The target is peptidyl-prolyl cis-trans isomerase-like 3, a eukaryotic member of the cyclophilin family. The binding site centers on one of its helices, together with a neighboring strand and nearby loops. The binder is a helical miniprotein of 86 residues.

Target sequence: MSVTLHTDVGDIKIEVFCERTPKTCENFLALCASNYYNGCVFHRNIKGFMVQTGDPTGTGRGGSSIWAKKFEDEYSEYLKHNVRGVVSMANNGPNTNGSQFFITYGKQPHLDMKYTVFGKVIDGLETLDELEKLPVNEKTYRPLNDVHIKDITIHANPFAQ

Starting binder sequence: NEEEEERRRKALRKFRREVRKIYAKRGGESKNIAKFLEAVLKLLRKSNATANELLQKILEIYRKYPGVLKVFVEILKAFIRIFRNQ

Predicted structure:
């Protein structure tokens, strides 16, 4: 399965790894299907590191799983923060997954086995380039002008349009 | 090809059976759950759709019926499992 994030600065197509991260993908796809991410901002954007989103409050402190509770990490030795465009769940320590996720700007091996990798960008790397260069607040890394996920299209396979 | 079509037909039959099981278990929980599952079962009776076409129609049905989240999650689980290679 895959999704397309339709953002203010372009599209990002993400393949989701349903076999290795079944609970994480169930949560993510159900939240997408429920329009939970519609209007979410990219609230934290750190050049050379990652961009974070998926909090409907826009504060970075909010968001909930589809079950209305935190859920367990799903690590795999085959799924690492090893390239630009890795998609991973944000958390506040072990087994605290909710709705927030991030996309890496590059290799981030210090995140391995601390954050659940559940997908990768398969199209729209130019949109990541546009995100990465946006001016941000120096203290919070919040983009000076809000950038939104407008809506999300869900595809049954990585190559469906 | 005919082999891909047969795999798709088998997957659709499996998925319909799983949705019938969910309906038997949860269809009595609310009017909206019953209506949602009946709409999905109606879709599956007529279906010659691809996995992606089927998903889009299920998503349209889901967005129409409030209060069906738990059942939708079960449908999504079954869909992912059955159509993983479609």
């Amino acid at each position: 399965m895959s999704v397309t994030l339709h953002t203010d600065v372009g599209d990002i197509k993400i393949e989701v790894f349903c076999e290795r991260t079944p609970k994480t993908c169930e949560n993510f796809l159900a939240l997408c299907a429920s329009n939970y991410y519609n209007g979410c901002v990219f609230h934290r954007n750190i050049k050379g590191f990652m961009v974070q989103t998926g909090d409907p409050t826009g504060t970075g402190r909010g968001g909930s799983s589809i079950w209305a509770k935190k859920f367990e990490d799903e690590y795999s030795e085959y799924l690492k923060h090893n390239v630009r465009g890795v998609v991973s769940m944000a958390n506040n320590g072990p087994n605290t997954n909710g709705s927030q996720f991030f996309i890496t700007y590059g290799k981030q091996p210090h995140l391995d086995m601390k954050y659940t990798v559940f997908g990768k960008v398969i199209d729209g790397l130019e949109t990541l380039d546009e995100l990465e260069k946006l001016p941000v607040n120096e203290k919070t890394y919040r983009p000076l002008n809000d950038v939104h996920i407008k809506d999300i299209t869900i595809h049954a396979n990585p190559f469906a349009q | 090809n005919e082999e891909e079509e047969e795999r798709r037909r088998k997957a659709l039959r499996k998925f319909r059976r799983e949705v019938r099981k969910i309906y038997a278990k949860r269809g009595g929980e609310s009017k909206n759950i019953a209506k949602f599952l009946e709409a999905v079962l109606k879709l599956l009776r007529k279906s010659n759709a691809t996995a992606n076409e089927l998903l889009q129609k299920i998503l349209e049905i889901y967005r129409k019926y409030p209060g069906v989240l738990k059942v939708f999650v079960e449908i999504l689980k079954a869909f992912i499992r059955i159509f993983r290679n479609q």

The binder's third helix lies against target residues A33, S34 and I154 to A156, while its fourth reaches E19, E26, L29, A30 and I66. Each variant is compared with the parent sequence, meaning the best design so far. All structures and outcomes here are computed predictions, untested by experiment.

## Variant 1: V73G

V73G removes a side chain in binder helix 4 that only grazes target E26, A30 and I66. According to the prediction, it makes the binder much worse at holding the target, and the parent stays.

The glycine keeps only a faint contact with E26, and binder K77 stops packing against that glutamate. Glycine makes helices more flexible, so in this sequence it may unsettle the neighboring contacts.

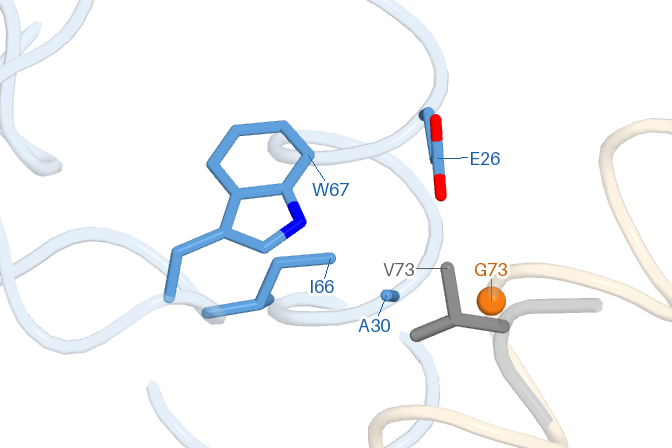
V73G near target E26, A30, I66 and W67, with the old side chain in gray, the new one in orange and target residues in blue. Here and below, any dashes link polar atoms that lie close in one sampled model; the description keeps to bonds found in a majority of the models.

## Variant 2: R63K+F72Y+I80K

Binder R63, in helix 3, hydrogen-bonds to the backbone of target A33. In helix 4, F72 rests on A33 and I80 on target C18. Swapped into the parent sequence, R63K+F72Y+I80K is predicted to impair binding severely, and it is dropped.

No reliable bound arrangement emerges. Lysine has less reach than arginine, and the other two mutations bring polar groups into nonpolar contacts. Any of these could be responsible.

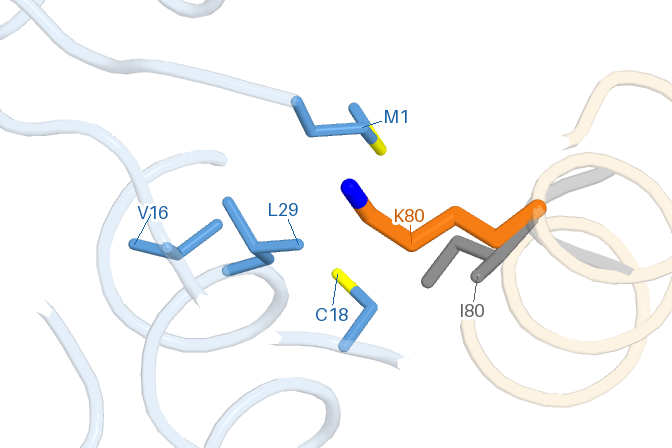
I80K, with the variant overlaid on the parent's pose, near target M1, V16, C18 and L29.

## Variant 3: R63Y+L76V

This pair replaces the arginine bonded to target A33 and the helix 4 leucine lying against target L29 and A30. R63Y+L76V is likely a major setback, so the parent is kept.

The binder's placement becomes uncertain. Tyrosine may be unable to reproduce arginine's hydrogen bond, and the shorter valine may fall short of the target helix.

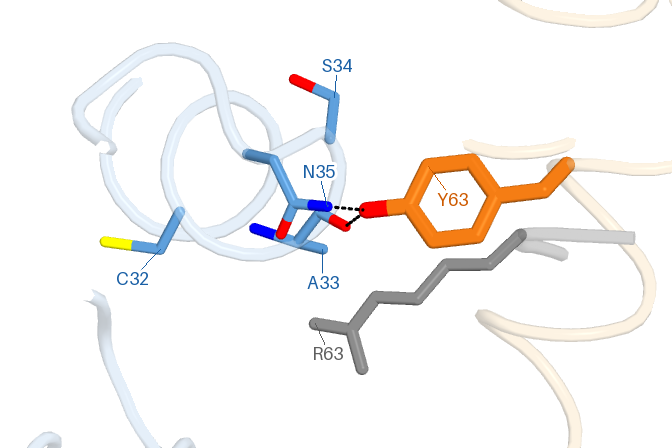
R63Y beside target C32, A33, S34 and N35.

## Variant 4: P66K

Binder P66 sits in the loop between helices 3 and 4 and has no lasting contact with the target. With P66K, predicted binding moves plainly downward, and the mutation is not kept.

The lysine makes no steady contact either, so the interface offers no explanation. Proline's rigidity may help set the angle between the two binding helices.

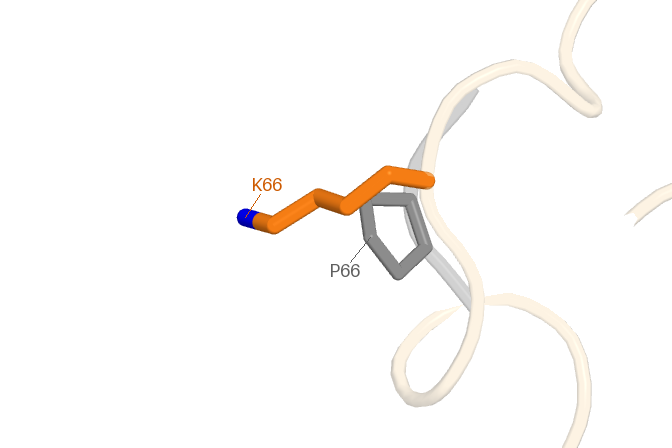
P66K, with no target residue close enough to be drawn.

## Variant 5: Q56W

Q56W replaces a helix 3 glutamine that hydrogen-bonds to the backbone of target I154. The prediction is that it leaves the binder far less able to hold the target, and it is discarded.

The variant cannot be placed with confidence. A slim, flexible amide suits an exposed strand backbone, and a rigid tryptophan ring probably cannot bond in the same way.

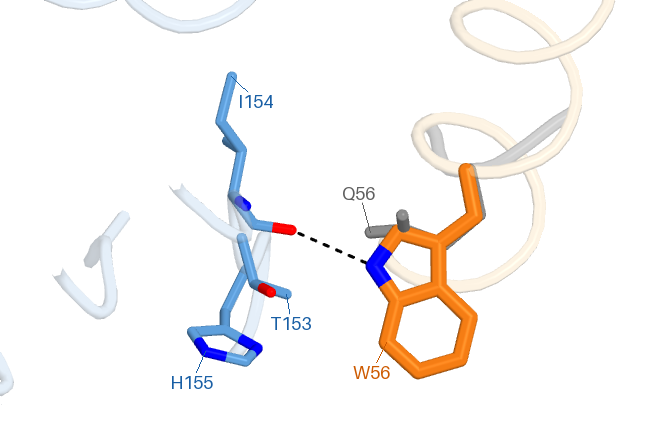
Q56W next to target T153, I154 and H155.

## Variant 6: R63F+V73I

Here binder R63, bonded to target A33, changes along with V73, which brushes target E26, A30 and I66. Introduced into the parent, R63F+V73I sharply reduces predicted binding and is set aside.

There is no dependable complex to inspect. Phenylalanine's side chain cannot donate a hydrogen bond, which is a plausible cause, although the larger isoleucine may also contribute.

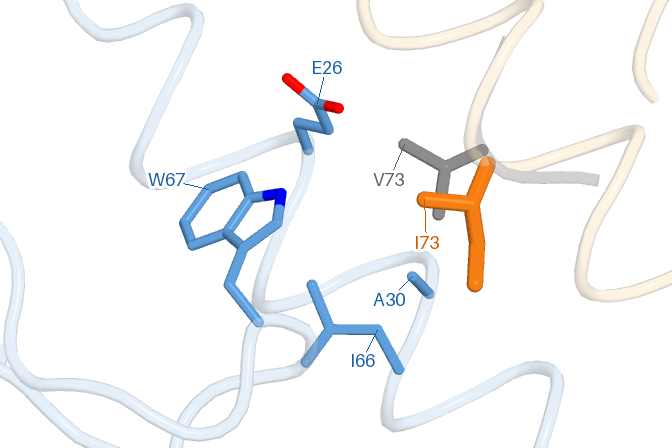
V73I near target E26, A30, I66 and W67.

## Variant 7: R63E+L69M+L76M

Alongside R63 and its bond to target A33, this variant alters two helix 4 leucines: L69, against target I66, and L76, against target L29 and A30. R63E+L69M+L76M is expected to be a large step back, and the parent stands.

The binding geometry is again unresolved. Glutamate cannot donate a hydrogen bond to a backbone carbonyl, and flexible methionines may pack less snugly than leucines. Every R63 replacement so far has had company, so the arginine's importance remains an inference.

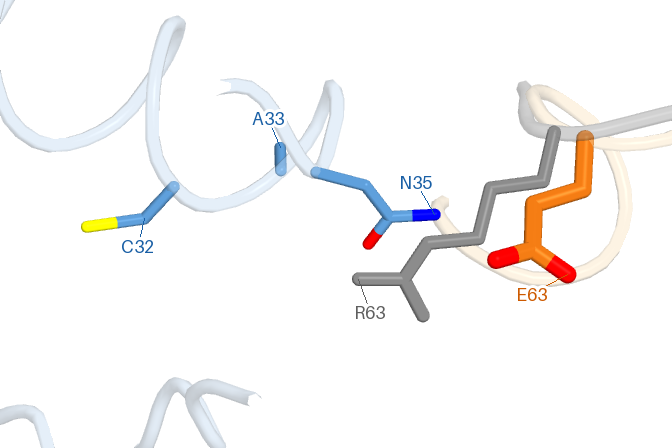
R63E, with the variant superimposed on the parent's pose, near target C32, A33 and N35.

## Variant 8: Q56I

Q56I puts a branched, nonpolar side chain where binder Q56 bonds to the backbone of target I154. The computed effect on binding is steeply downward, leaving the parent in place.

No convincing pose is found. Tryptophan and the much smaller isoleucine both fare badly as single mutations here, which points to the lost hydrogen bond more than to size.

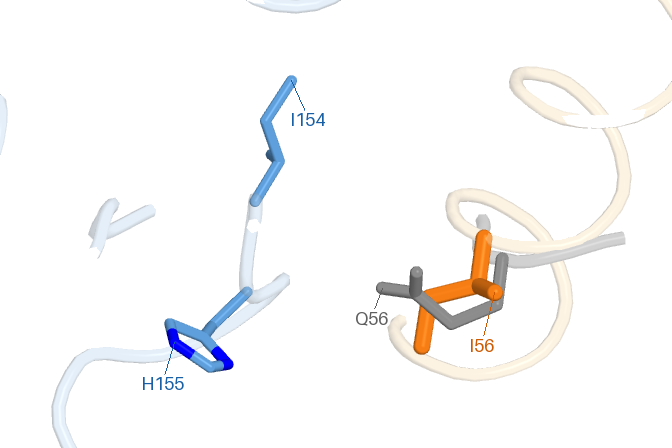
Q56I beside target I154 and H155.

## Variant 9: L55W+L76E

Binder L55, in helix 3, nestles against target I154, H155 and A156, while L76 covers target L29 and A30. According to the prediction, L55W+L76E greatly weakens the binder's hold, and neither mutation is retained.

The variant has no well-defined position on the target. Tryptophan may crowd the strand, and a charged glutamate would be costly to bury against leucine and alanine.

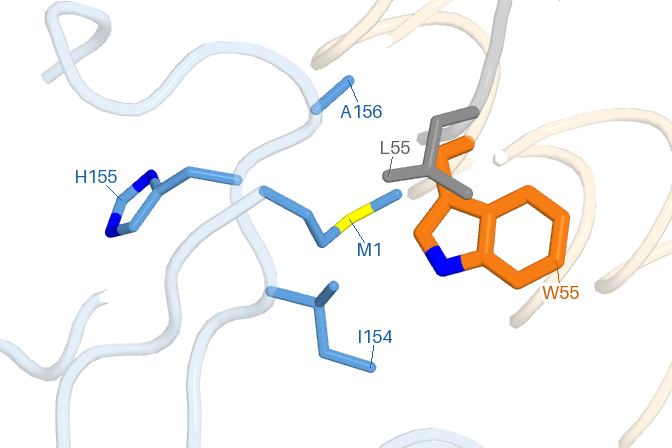
L55W near target M1, I154, H155 and A156.

## Variant 10: L69V+F72K

In binder helix 4, L69 touches target I66 and F72 lies over target A33. Placed in the parent sequence, L69V+F72K is predicted to harm binding badly, so it goes no further.

The model settles on no trustworthy complex. Valine shortens one nonpolar contact and lysine brings a charge to another. The small A33 probably needs a broad, nonpolar partner to cover it.

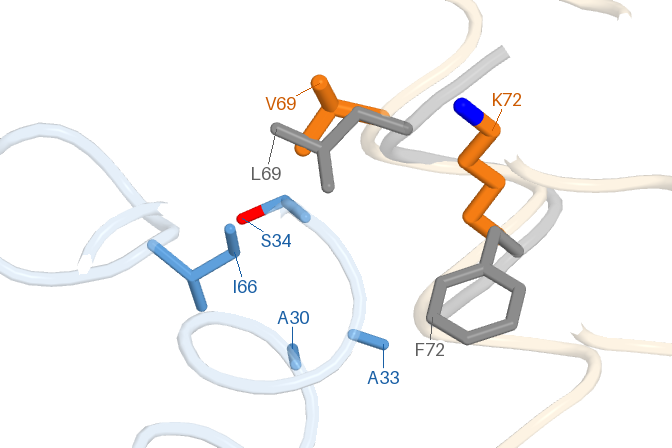
L69V and F72K near target A30, A33, S34 and I66.

## Variant 11: L55A+F72V+F79M

Binder L55 contacts target I154 to A156, F72 contacts A33, and F79, in helix 4, contacts A156. L55A+F72V+F79M is likely a heavy loss, and the parent is unchanged.

The bound arrangement is too uncertain to read. All three mutations reduce nonpolar bulk, which could leave gaps at the interface or between the binder's own helices.

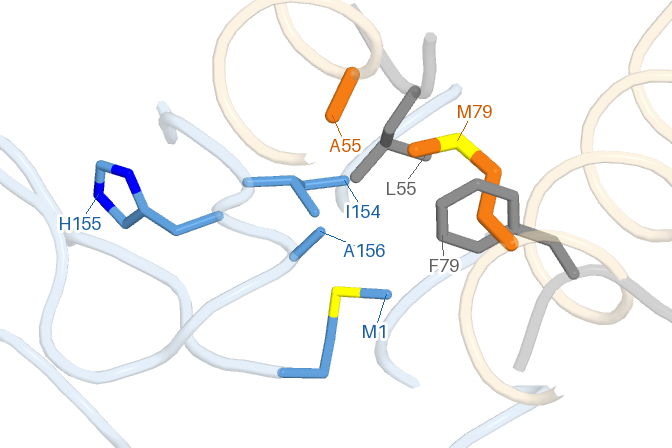
L55A and F79M near target M1, I154, H155 and A156.

## Variant 12: L59I

Binder L59, in helix 3, bridges target A33 and I154, and L59I changes its branching without changing its size. Predicted binding moves plainly upward, and this variant becomes the parent.

The isoleucine touches the same residues, while binder R63 gains a hydrogen bond to target N35. The new shape may seat the helix a little differently, bringing the arginine within reach.

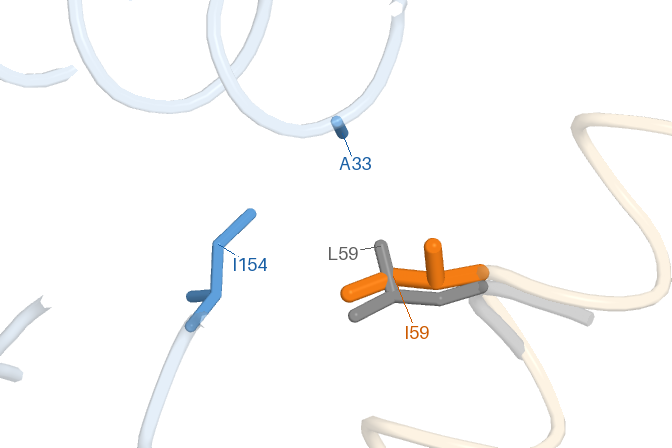
L59I against target A33 and I154.

## Variant 13: K42E+Y62L

Binder K42, in helix 2, has no stable target contact. Y62, in helix 3, packs against target A33 and S34 and hydrogen-bonds to S34. The prediction is that K42E+Y62L makes the binder better at holding the target, and both mutations join L59I in the parent.

E42 stays clear of the target, and L62 keeps only the A33 contact. Helix 4, however, gains packing: binder L69 on target S34, F72 on A30, and V73 on I66. The smaller leucine may let that helix settle closer, though an effect of the charge reversal at 42 cannot be excluded.

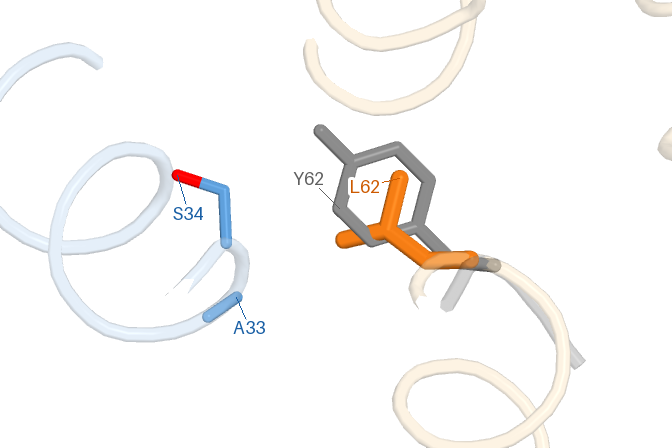
Y62L beside target A33 and S34.

## Variant 14: K70A

K70A trims a helix 4 lysine that only skims target I66 and W67. Swapped into the parent, it leaves predicted binding about the same and is not adopted.

The alanine has no steady target contact. The lysine's light touch apparently contributes little in this sequence.

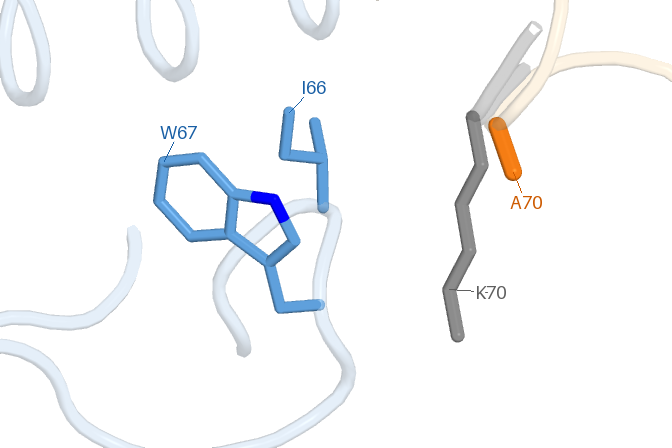
K70A near target I66 and W67.

## Variant 15: R17K+V73G+K77R

Binder R17, in helix 1, makes no persistent target contact. In helix 4, V73 now packs against target I66, and K77 against target E26. R17K+V73G+K77R is likely an improvement, and all three mutations are kept.

K17 remains out of contact, G73 only grazes E26 and I66, and R77 forms a salt bridge with E26. Binder L62 also gains packing on target S34, and K70 on W67.

V73G alone was strongly unfavorable in the starting design, where it disturbed the contact between K77 and E26. Arginine's longer reach may secure that link, or the earlier mutations may have changed the fit. No single mutation can take the credit.

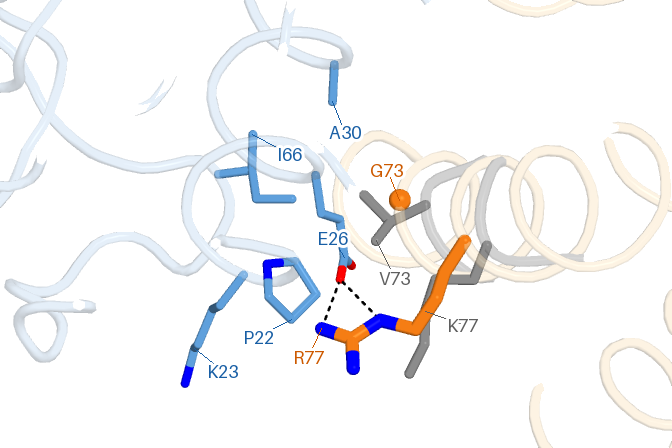
V73G and K77R near target P22, K23, E26, A30 and I66.

## What the target asks of a binder

The best design overall carries R17K+K42E+L59I+Y62L+V73G+K77R. It has a confidently modelled interface and is predicted to bind far better than the starting design.

Final binder sequence: NEEEEERRRKALRKFRKEVRKIYAKRGGESKNIAKFLEAVLELLRKSNATANELLQKIIEILRKYPGVLKVFGEILRAFIRIFRNQ

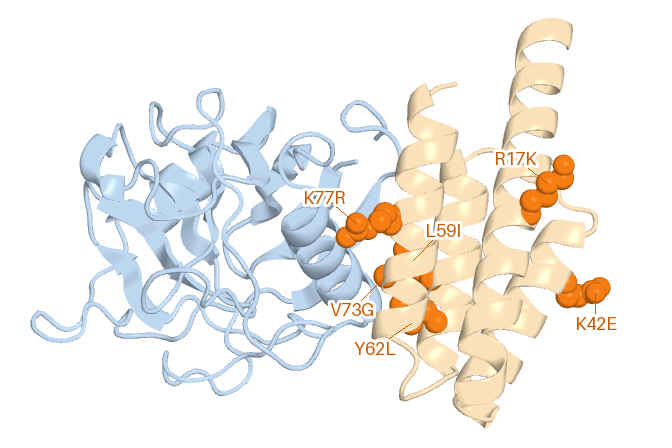
The whole final complex, with the target in pale blue, the binder in pale orange and side chains that differ from the start as orange spheres.

The predictions favor a nonpolar center over the target's L29, A30 and A33, supplied by binder I59, L62, F72 and L76. Isoleucine is preferred to leucine at 59, and leucine appears to suit 62. Binder L55, F79 and I80 extend this packing toward target M1, C18 and A156, while L69 reaches target A30, S34 and I66.

Around that center, they favor polar side chains with the reach to meet specific partners. Binder Q56 bonds to the backbone of target I154, R63 to target A33 and N35, and R77 pairs with target E26. Binder N52, bonded to the backbone of target A156, and R84, paired with target E19, complete the rim, though neither was varied.

The clearest things to avoid, according to the predictions, are nonpolar replacements for Q56 and exchanging the loop residue P66 for lysine. Variants that replace R63, shrink the central side chains at 55, 72 or 76, or put charges into the nonpolar patch also fare poorly, although that evidence comes from combined mutations. Glycine at 73 depends on its surroundings and should be judged together with the rest of the sequence.